Nanobody binding to a Catenibacterium SIS domain-containing protein

Target: MEHIKSNDYLDRLKKAADLIKGADSFQILGLGVCRDIAKYTARRFCRAGFYCYGIDDVNYPILEVPEGTHSVILIIYNDFYQKVIFDQINRYKSKNYTIIMISLAHIGKFSQLCDLTIYASNGIMKVGQVESGVPMLYTLEKLTDEVIK

Starting nanobody: EVQLLESGGGLVQPGGSLRLSCAASGRTSSLLSMGWFRQAPGKGREFVATIKLYSDSTYYGDSVKGRFTISRDNSKNTAYLQMNSLRAEDTAVYYCAAAKRPNTPIDSEEGYHYWGQGTQVTVSS

Computed backbone of the complex, before any changes:
Amino acid sequence: MEHIKSNDYLDRLKKAADLIKGADSFQILGLGVCRDIAKYTARRFCRAGFYCYGIDDVNYPILEVPEGTHSVILIIYNDFYQKVIFDQINRYKSKNYTIIMISLAHIGKFSQLCDLTIYASNGIMKVGQVESGVPMLYTLEKLTDEVIK
Amino acid sequence: EVQLLESGGGLVQPGGSLRLSCAASGRTSSLLSMGWFRQAPGKGREFVATIKLYSDSTYYGDSVKGRFTISRDNSKNTAYLQMNSLRAEDTAVYYCAAAKRPNTPIDSEEGYHYWGQGTQVTVSS
Repeated sequence: MEHIKSNDYLDRLKKAADLIKGADSFQILGLGVCRDIAKYTARRFCRAGFYCYGIDDVNYPILEVPEGTHSVILIIYNDFYQKVIFDQINRYKSKNYTIIMISLAHIGKFSQLCDLTIYASNGIMKVGQVESGVPMLYTLEKLTDEVIK
Repeated sequence: EVQLLESGGGLVQPGGSLRLSCAASGRTSSLLSMGWFRQAPGKGREFVATIKLYSDSTYYGDSVKGRFTISRDNSKNTAYLQMNSLRAEDTAVYYCAAAKRPNTPIDSEEGYHYWGQGTQVTVSS
């Protein structure tokens, strides 16, 4: 877990929190296992009084916001559903959203589409033969704490 | 309230190299990207290069791709432009620019909120 104590990791988390605190609209997107993590995280934000929409259906229309507002989408990524994630990022970029990605996997080409990238771990961790959500959940908890405080 | 200060300009022969620096001061933690535009005599400003400070993605104007490289320091408040294989047509005043919000398209002046005063680069025999 030494990565999660690095100055760069913490600096990027603080920057992400600043962007989210300054946003008029905040959404979180994950797919597969990351969908459940995203919805859990959205509920944690809302319970703390900070509204976050956890995206349930990728075909749902993007929320229209007044001109001049600042909108943020947080994408949590684990190397699955690359085509869908790519398409969603481009949809949100076309609406001038700030794109933040937290990833369990190498981001690759997505770096060209994101405004801020954070690696949740050095790679995908498994418990037995099942991908672990622990590194993503830990990173999201630290982010939530930075936003709320 | 970010101030940008360019340095590293000068006179160089064709085929030579120069490295420009742009130091940001003030509320530099508000920045998302830093980049360079240039203006040759009698012409409008031309996009040169930009780096997104927190994703490290880089963007280049077509006329400089493969010859120029943009980078940043670890603190994310200094951007560098390494200019190699310089040509006479690279002669211009080079302006540092920075954005505090996402700017699409990345090569549009309107997306940049802070500007330096410029540094002269002259490529001649």

The site combines helical residues of the target, including Arg12, Lys15, Leu19, Ser111 and Gln112, with a loop and strand running from Cys114 to Thr117. The nanobody's CDR1 lies near Lys15 and Leu19, CDR2 spans Arg12 and residues 111 to 117, and CDR3 reaches Thr98. Numbering is sequential along each chain, without an antibody scheme. Nothing here has been assayed, and all structures and binding effects are model predictions. Each round makes replacements in the parent, the best design so far.

Round 1. Serine 29 goes to threonine, leucine 32 to alanine, tyrosine 54 to valine and tyrosine 59 to aspartate. Ser29 and Tyr59 hydrogen-bond to the target's Lys15 and Gln112 respectively, Leu32 rests on its Leu19, and Tyr54 lies against its Lys15 and Leu116. The variant is a much poorer predicted binder, with no reliable docking position. Shrinking the large side chains may remove too much packing, but the replacements cannot be judged separately.

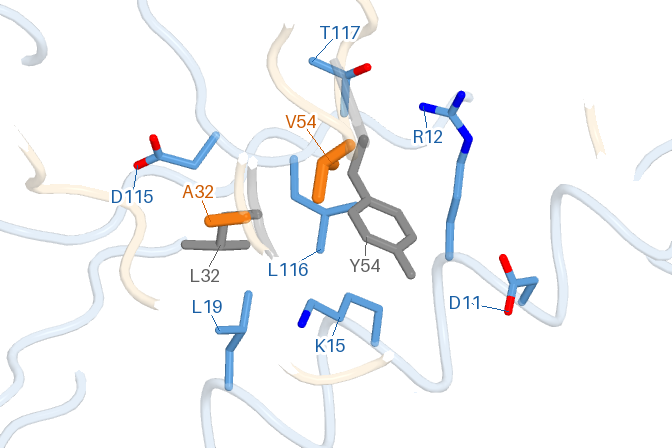
Tyrosine 54 to valine and leucine 32 to alanine, overlaid on the parent's pose near the target's Lys15, Leu19 and Leu116, with old side chains gray, new ones orange and target residues blue. Only one of the repeated predictions is pictured each time, with dashes for its possible hydrogen bonds; only those that persist from model to model count as bonds in the text.

Round 2. Serine 30 goes to glutamine, lysine 52 to isoleucine, aspartate 56 to leucine and tyrosine 59 to aspartate. Ser30 and Tyr59 hydrogen-bond to the target's Lys15 and Gln112, while Lys52 and Asp56 form salt bridges with its Asp115 and Arg12. This too is a much poorer predicted binder, and its placement is uncertain. Greasy side chains cannot make those charge pairs, which may contribute.

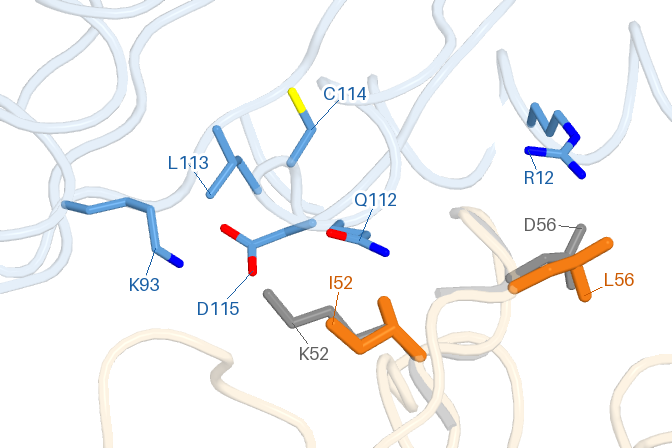
Lysine 52 to isoleucine and aspartate 56 to leucine, with the target's Arg12, Lys93 and Asp115.

Round 3. Alanine 99 in CDR3, which has no lasting contact with the target, goes to proline. The result is a better predicted binder and becomes the parent. Pro99 makes no steady contact either, but others shift: Leu32 now packs against the target's Asp115, and Lys52 trades its salt bridge there for a hydrogen bond to the target's Gln112 backbone. Proline may help indirectly by stiffening the base of CDR3.

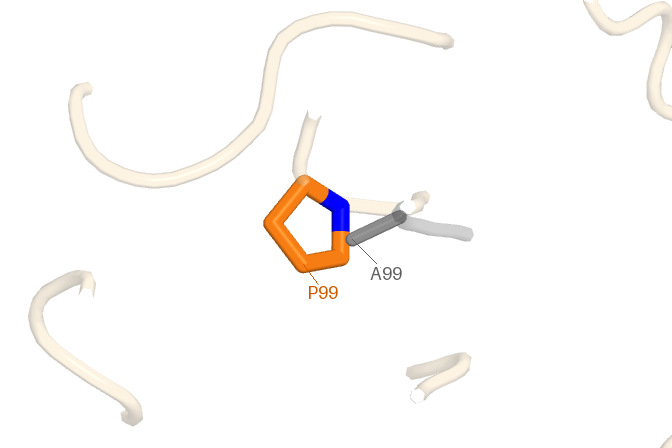
Alanine 99 to proline, with no target residue near enough to draw.

Round 4. Serine 29 goes to arginine and serine 55 to glycine. The former has a backbone hydrogen bond with the target's Lys15, and the latter bonds to the backbone of its Ser111. Together they give a much poorer predicted binder with no trustworthy pose. Charge repulsion near Lys15 and removal of the Ser55 hydroxyl are both plausible causes.

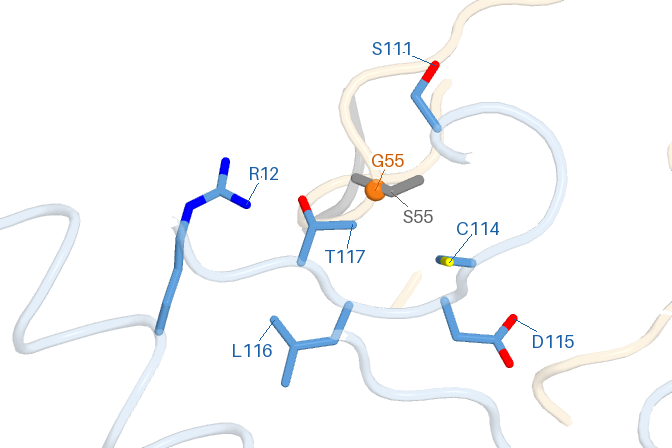
Serine 55 to glycine, with the target's Ser111, Cys114 and Asp115.

Round 5. Serine 55, bonded to the target's Ser111 backbone, goes to glycine alone. The variant is a poorer predicted binder. Gly55 only grazes the target's Ser111, Cys114 and Asp115, and Lys52 loses its bond to the target's Gln112. The hydroxyl probably helps hold CDR2 in position. The drop is smaller than in round 4, suggesting that Arg29 added a cost there.

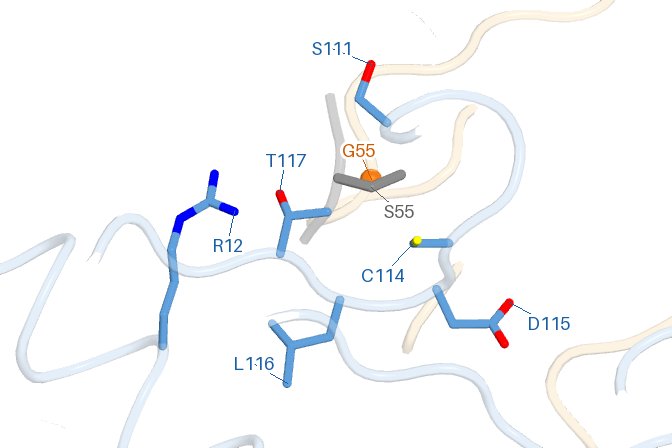
Serine 55 to glycine alone, beside the target's Ser111, Cys114 and Asp115.

Round 6. Tyrosine 54 and tyrosine 59 each go to tryptophan. Tyr54 packs against the target's Arg12, Lys15 and Leu116, while Tyr59 just brushes its Gln112. The pair yields a better predicted binder, which takes over as parent. Trp54 keeps the backbone bonds to the target's Arg12 and Thr117 and extends its packing to Asp11. Trp59 settles against the target's Gln112, and the Lys52 salt bridge returns. Broader rings probably cover these long side chains more fully, though the gain cannot be assigned to either tryptophan.

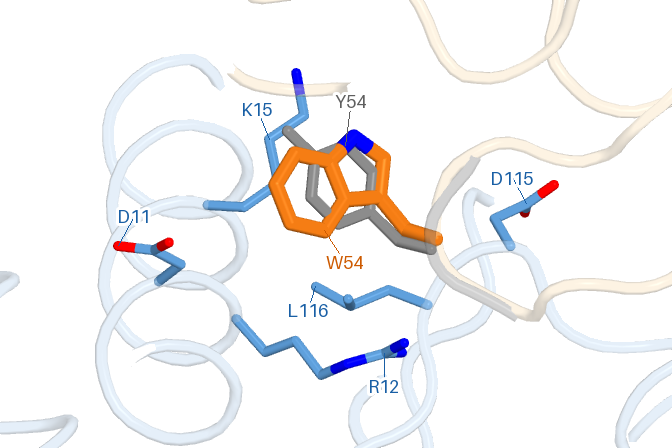
Tyrosine 54 to tryptophan, among the target's Asp11, Arg12, Lys15 and Leu116.

Round 7. Serine 55 goes to glycine, tryptophan 59 to tyrosine, arginine 101 to serine and isoleucine 106 to valine. Ser55 bonds to the target's Ser111 and Cys114 backbone, Trp59 rests on its Gln112, Arg101 grazes its Glu67, and Ile106 has no steady partner. The combination is a much poorer predicted binder. Gly55, Tyr59 and Ser101 find hydrogen bonds to the target's Asp115, Gln112 and Asn96 respectively, but Lys52 and Ser57 lose bonds along its residues 111 to 114. The new bonds apparently do not repay that disruption.

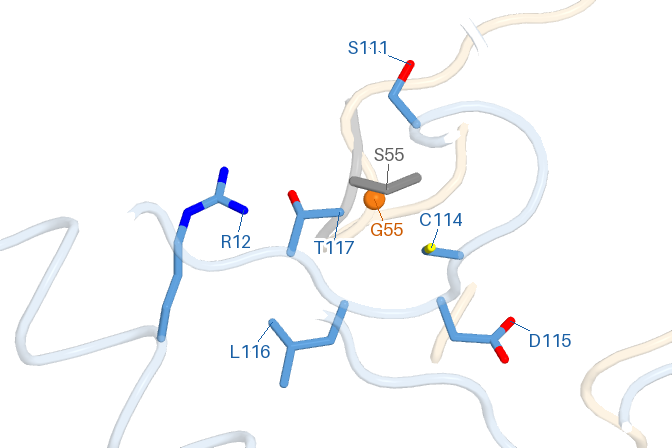
Serine 55 to glycine, next to the target's Ser111, Cys114 and Asp115.

Round 8. Leucine 32, packed against the target's Leu19 and Asp115, goes to alanine. This single replacement makes a much poorer predicted binder. Ala32 has no steady contact, Lys52 loses its links to the target's Cys114 and Asp115, and Asn103 loses its bond to the target's Lys93. Leucine seems to fill a space that steadies the neighbouring loops as well.

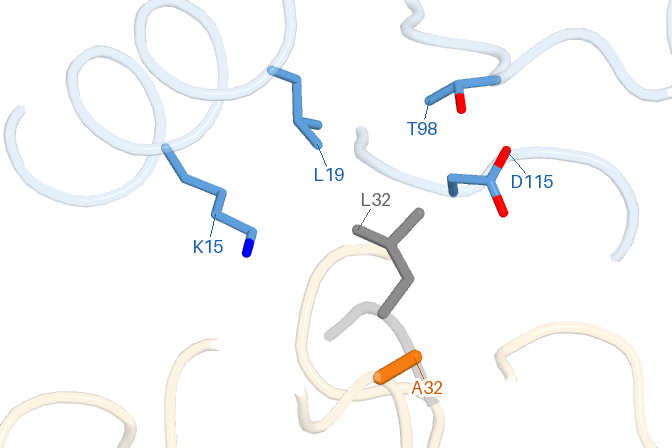
Leucine 32 to alanine, with the target's Lys15, Leu19, Thr98 and Asp115.

Round 9. Serine 29 goes to glutamate and lysine 52 to isoleucine. Ser29 has its backbone bond with the target's Lys15. Lys52 engages the target's Gln112, Cys114 and Asp115, though it sits near the like-charged Lys93. The variant is a much poorer predicted binder and finds no dependable pose. Losing the lysine's polar contacts may outweigh any relief of repulsion, but Glu29, near the target's Asp18, could also be responsible.

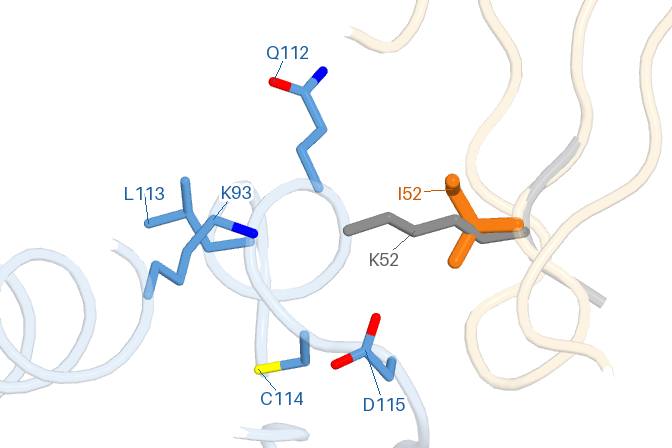
Lysine 52 to isoleucine, overlaid on the parent's pose near the target's Lys93, Gln112, Cys114 and Asp115.

Round 10. Serine 29 goes to tryptophan, aspartate 56 to glycine, arginine 101 to lysine and proline 102 to serine. In that order, the old residues meet the target's Lys15 by a backbone bond, Arg12 by a salt bridge, Glu67 lightly and Thr98 by packing. The outcome is a poorer predicted binder. Trp29 adds packing on the target's Leu19 and Gly22, Lys101 skims its Gly68, and Ser102 stays on its Thr98. Gly56 has no steady partner, so the missing salt bridge is one likely cost.

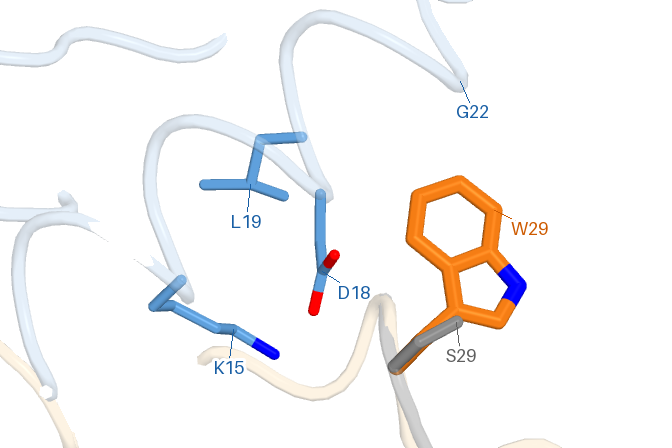
Serine 29 to tryptophan, with the target's Lys15, Asp18, Leu19 and Gly22.

Round 11. Leucine 31, which has a backbone hydrogen bond with the target's Lys15, goes to isoleucine. The variant is a comparable predicted binder, and the parent stays. Ile31 makes only glancing contact with Lys15, and the salt bridge from Lys52 to the target's Asp115 disappears. Neither interaction seems essential here.

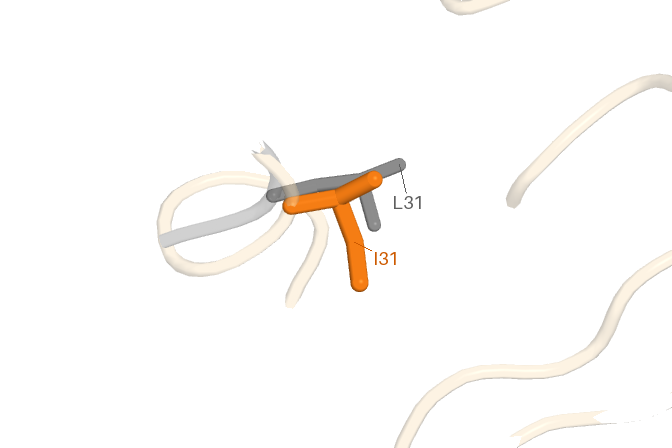
Leucine 31 to isoleucine, with no target residue within drawing range.

Round 12. Aspartate 56, the salt-bridge partner of the target's Arg12, goes to glycine by itself. That leaves a poorer predicted binder. Gly56 holds no contact, although Ser55 gains packing on the target's Ser111. The charge pair appears useful, and its removal could account for the decline in round 10.

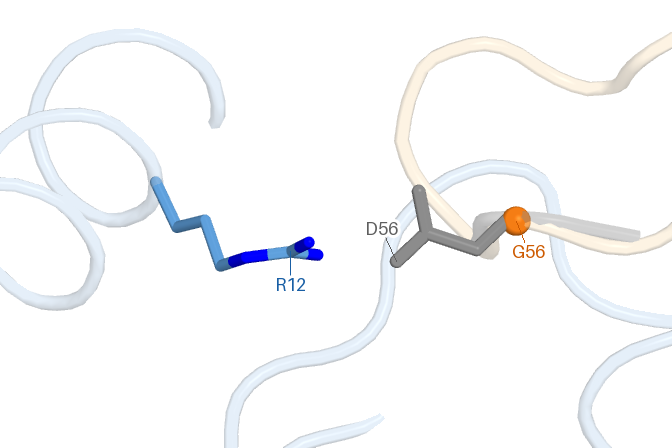
Aspartate 56 to glycine, opposite the target's Arg12.

Round 13. Leucine 32, lying against the target's Leu19 and Asp115, goes to tyrosine. The design is a much poorer predicted binder. Tyr32 packs on the target's Lys15 and Leu19 but leaves Asp115, while Lys52 and Ser57 lose bonds along the target's residues 111 to 114. With alanine also costly, this space seems to need leucine's size and shape.

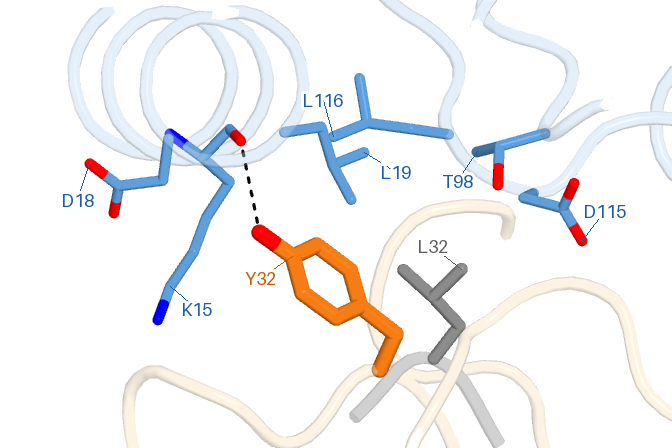
Leucine 32 to tyrosine, among the target's Lys15, Leu19, Asp115 and Leu116.

Round 14. Aspartate 56 goes to leucine, serine 57 to threonine, arginine 101 to serine and proline 102 to leucine. Asp56 pairs with the target's Arg12, Ser57 bonds to its Ser111 and Gln112, Arg101 brushes its Glu67, and Pro102 rests on its Thr98. These produce a much poorer predicted binder that cannot be placed reliably. Losing Asp56 probably contributes, but the drop exceeds that of round 12, so leucine's bulk or the other replacements may add to it.

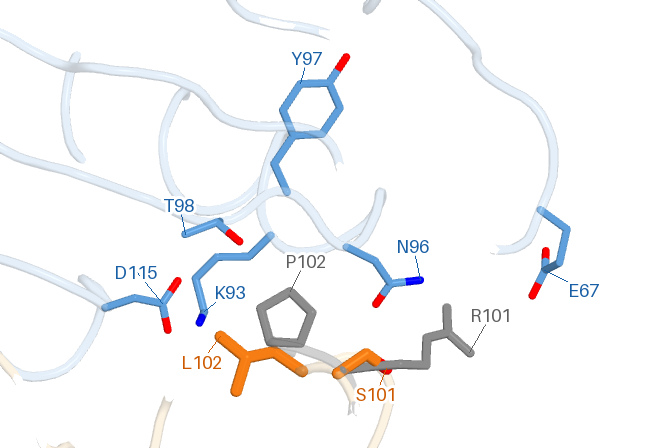
Proline 102 to leucine and arginine 101 to serine, overlaid on the parent's pose near the target's Glu67, Asn96 and Thr98.

Round 15. Tryptophan 54 and tryptophan 59 go to tyrosine, serine 55 to glycine and arginine 101 to proline. Trp54 covers the target's Asp11, Arg12, Lys15 and Leu116, Trp59 its Gln112, Ser55 bonds to its Ser111 and Cys114, and Arg101 skims its Glu67. The variant is a much poorer predicted binder. Pro101 meets the target's His70, but Tyr54 gives up Asp11, and Gly55 and Tyr59 touch only lightly. Lys52 loses its hydrogen bonds and Asp56 its salt bridge. This fits the combined cost of undoing round 6 and repeating round 5.

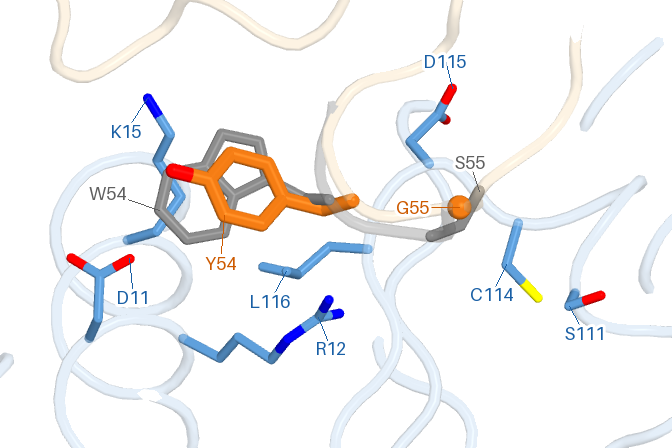
Tryptophan 54 to tyrosine and serine 55 to glycine, with the target's Asp11, Arg12, Lys15, Ser111 and Cys114.

Round 16. Serine 29 goes to leucine, leucine 31 to isoleucine, arginine 101 to lysine and asparagine 103 to serine. Ser29 and Leu31 have backbone bonds with the target's Lys15, Arg101 grazes its Glu67, and Asn103 bonds to and packs on its Lys93. The result is a better predicted binder and is carried forward. Leu29 keeps its bond and adds packing on the target's Asp18 and Leu19, while Lys101 forms a salt bridge with the target's Glu67. Ser103 preserves the Lys93 contacts, and Ile31 has no steady partner. The added packing and charge pair are plausible sources of the gain, but neither is isolated.

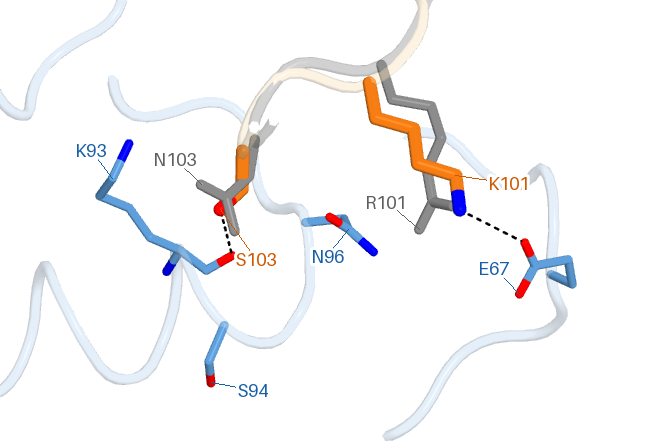
Asparagine 103 to serine and arginine 101 to lysine, with the target's Glu67, Lys93, Ser94 and Asn96.

The best design combines rounds 3, 6 and 16. It is a much better predicted binder than the starting nanobody, and its interface is modelled with confidence.

Final nanobody: EVQLLESGGGLVQPGGSLRLSCAASGRTLSILSMGWFRQAPGKGREFVATIKLWSDSTWYGDSVKGRFTISRDNSKNTAYLQMNSLRAEDTAVYYCAAPKKPSTPIDSEEGYHYWGQGTQVTVSS

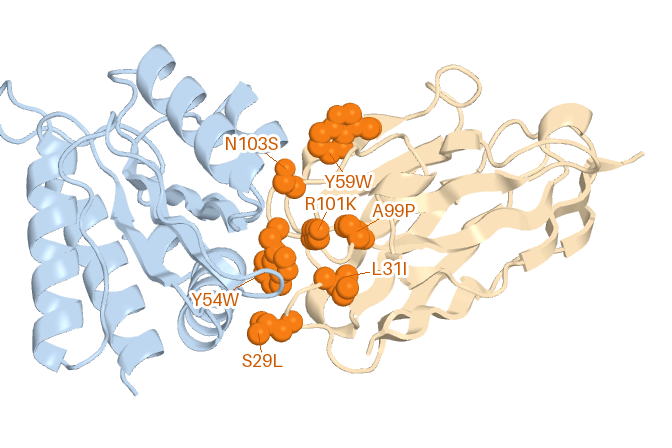
The final complex, with the target pale blue, the nanobody pale orange and side chains that differ from the start as orange spheres.

The predictions favor an interface centred on CDR2. Trp54 lays a broad ring across the target's Asp11, Arg12, Lys15 and Leu116, and Trp59 covers its Gln112. Between them, Ser55 and Ser57 supply small hydroxyl groups to the target's exposed backbone around Ser111, and Asp56 offers a negative charge to its Arg12. Lys52 bonds to the target's Gln112 and Cys114 backbone, a role that appears more important than its intermittent salt bridge.

In CDR1, the predictions favor leucine at 32, against the target's Leu19 and Asp115. Leu29 nearby and Lys101 facing the target's Glu67 belong to the best design, although their support comes from a combined change. CDR3 also benefits from proline at 99 and keeps Pro102 and Ser103 against the target's Thr98 and Lys93.

The clearest replacements to avoid are alanine or tyrosine at 32 and glycine at 55 or 56, each predicted to weaken binding on its own. Isoleucine at 52, charged residues at 29 and aspartate at 59 also warrant caution, though they appear only alongside other replacements.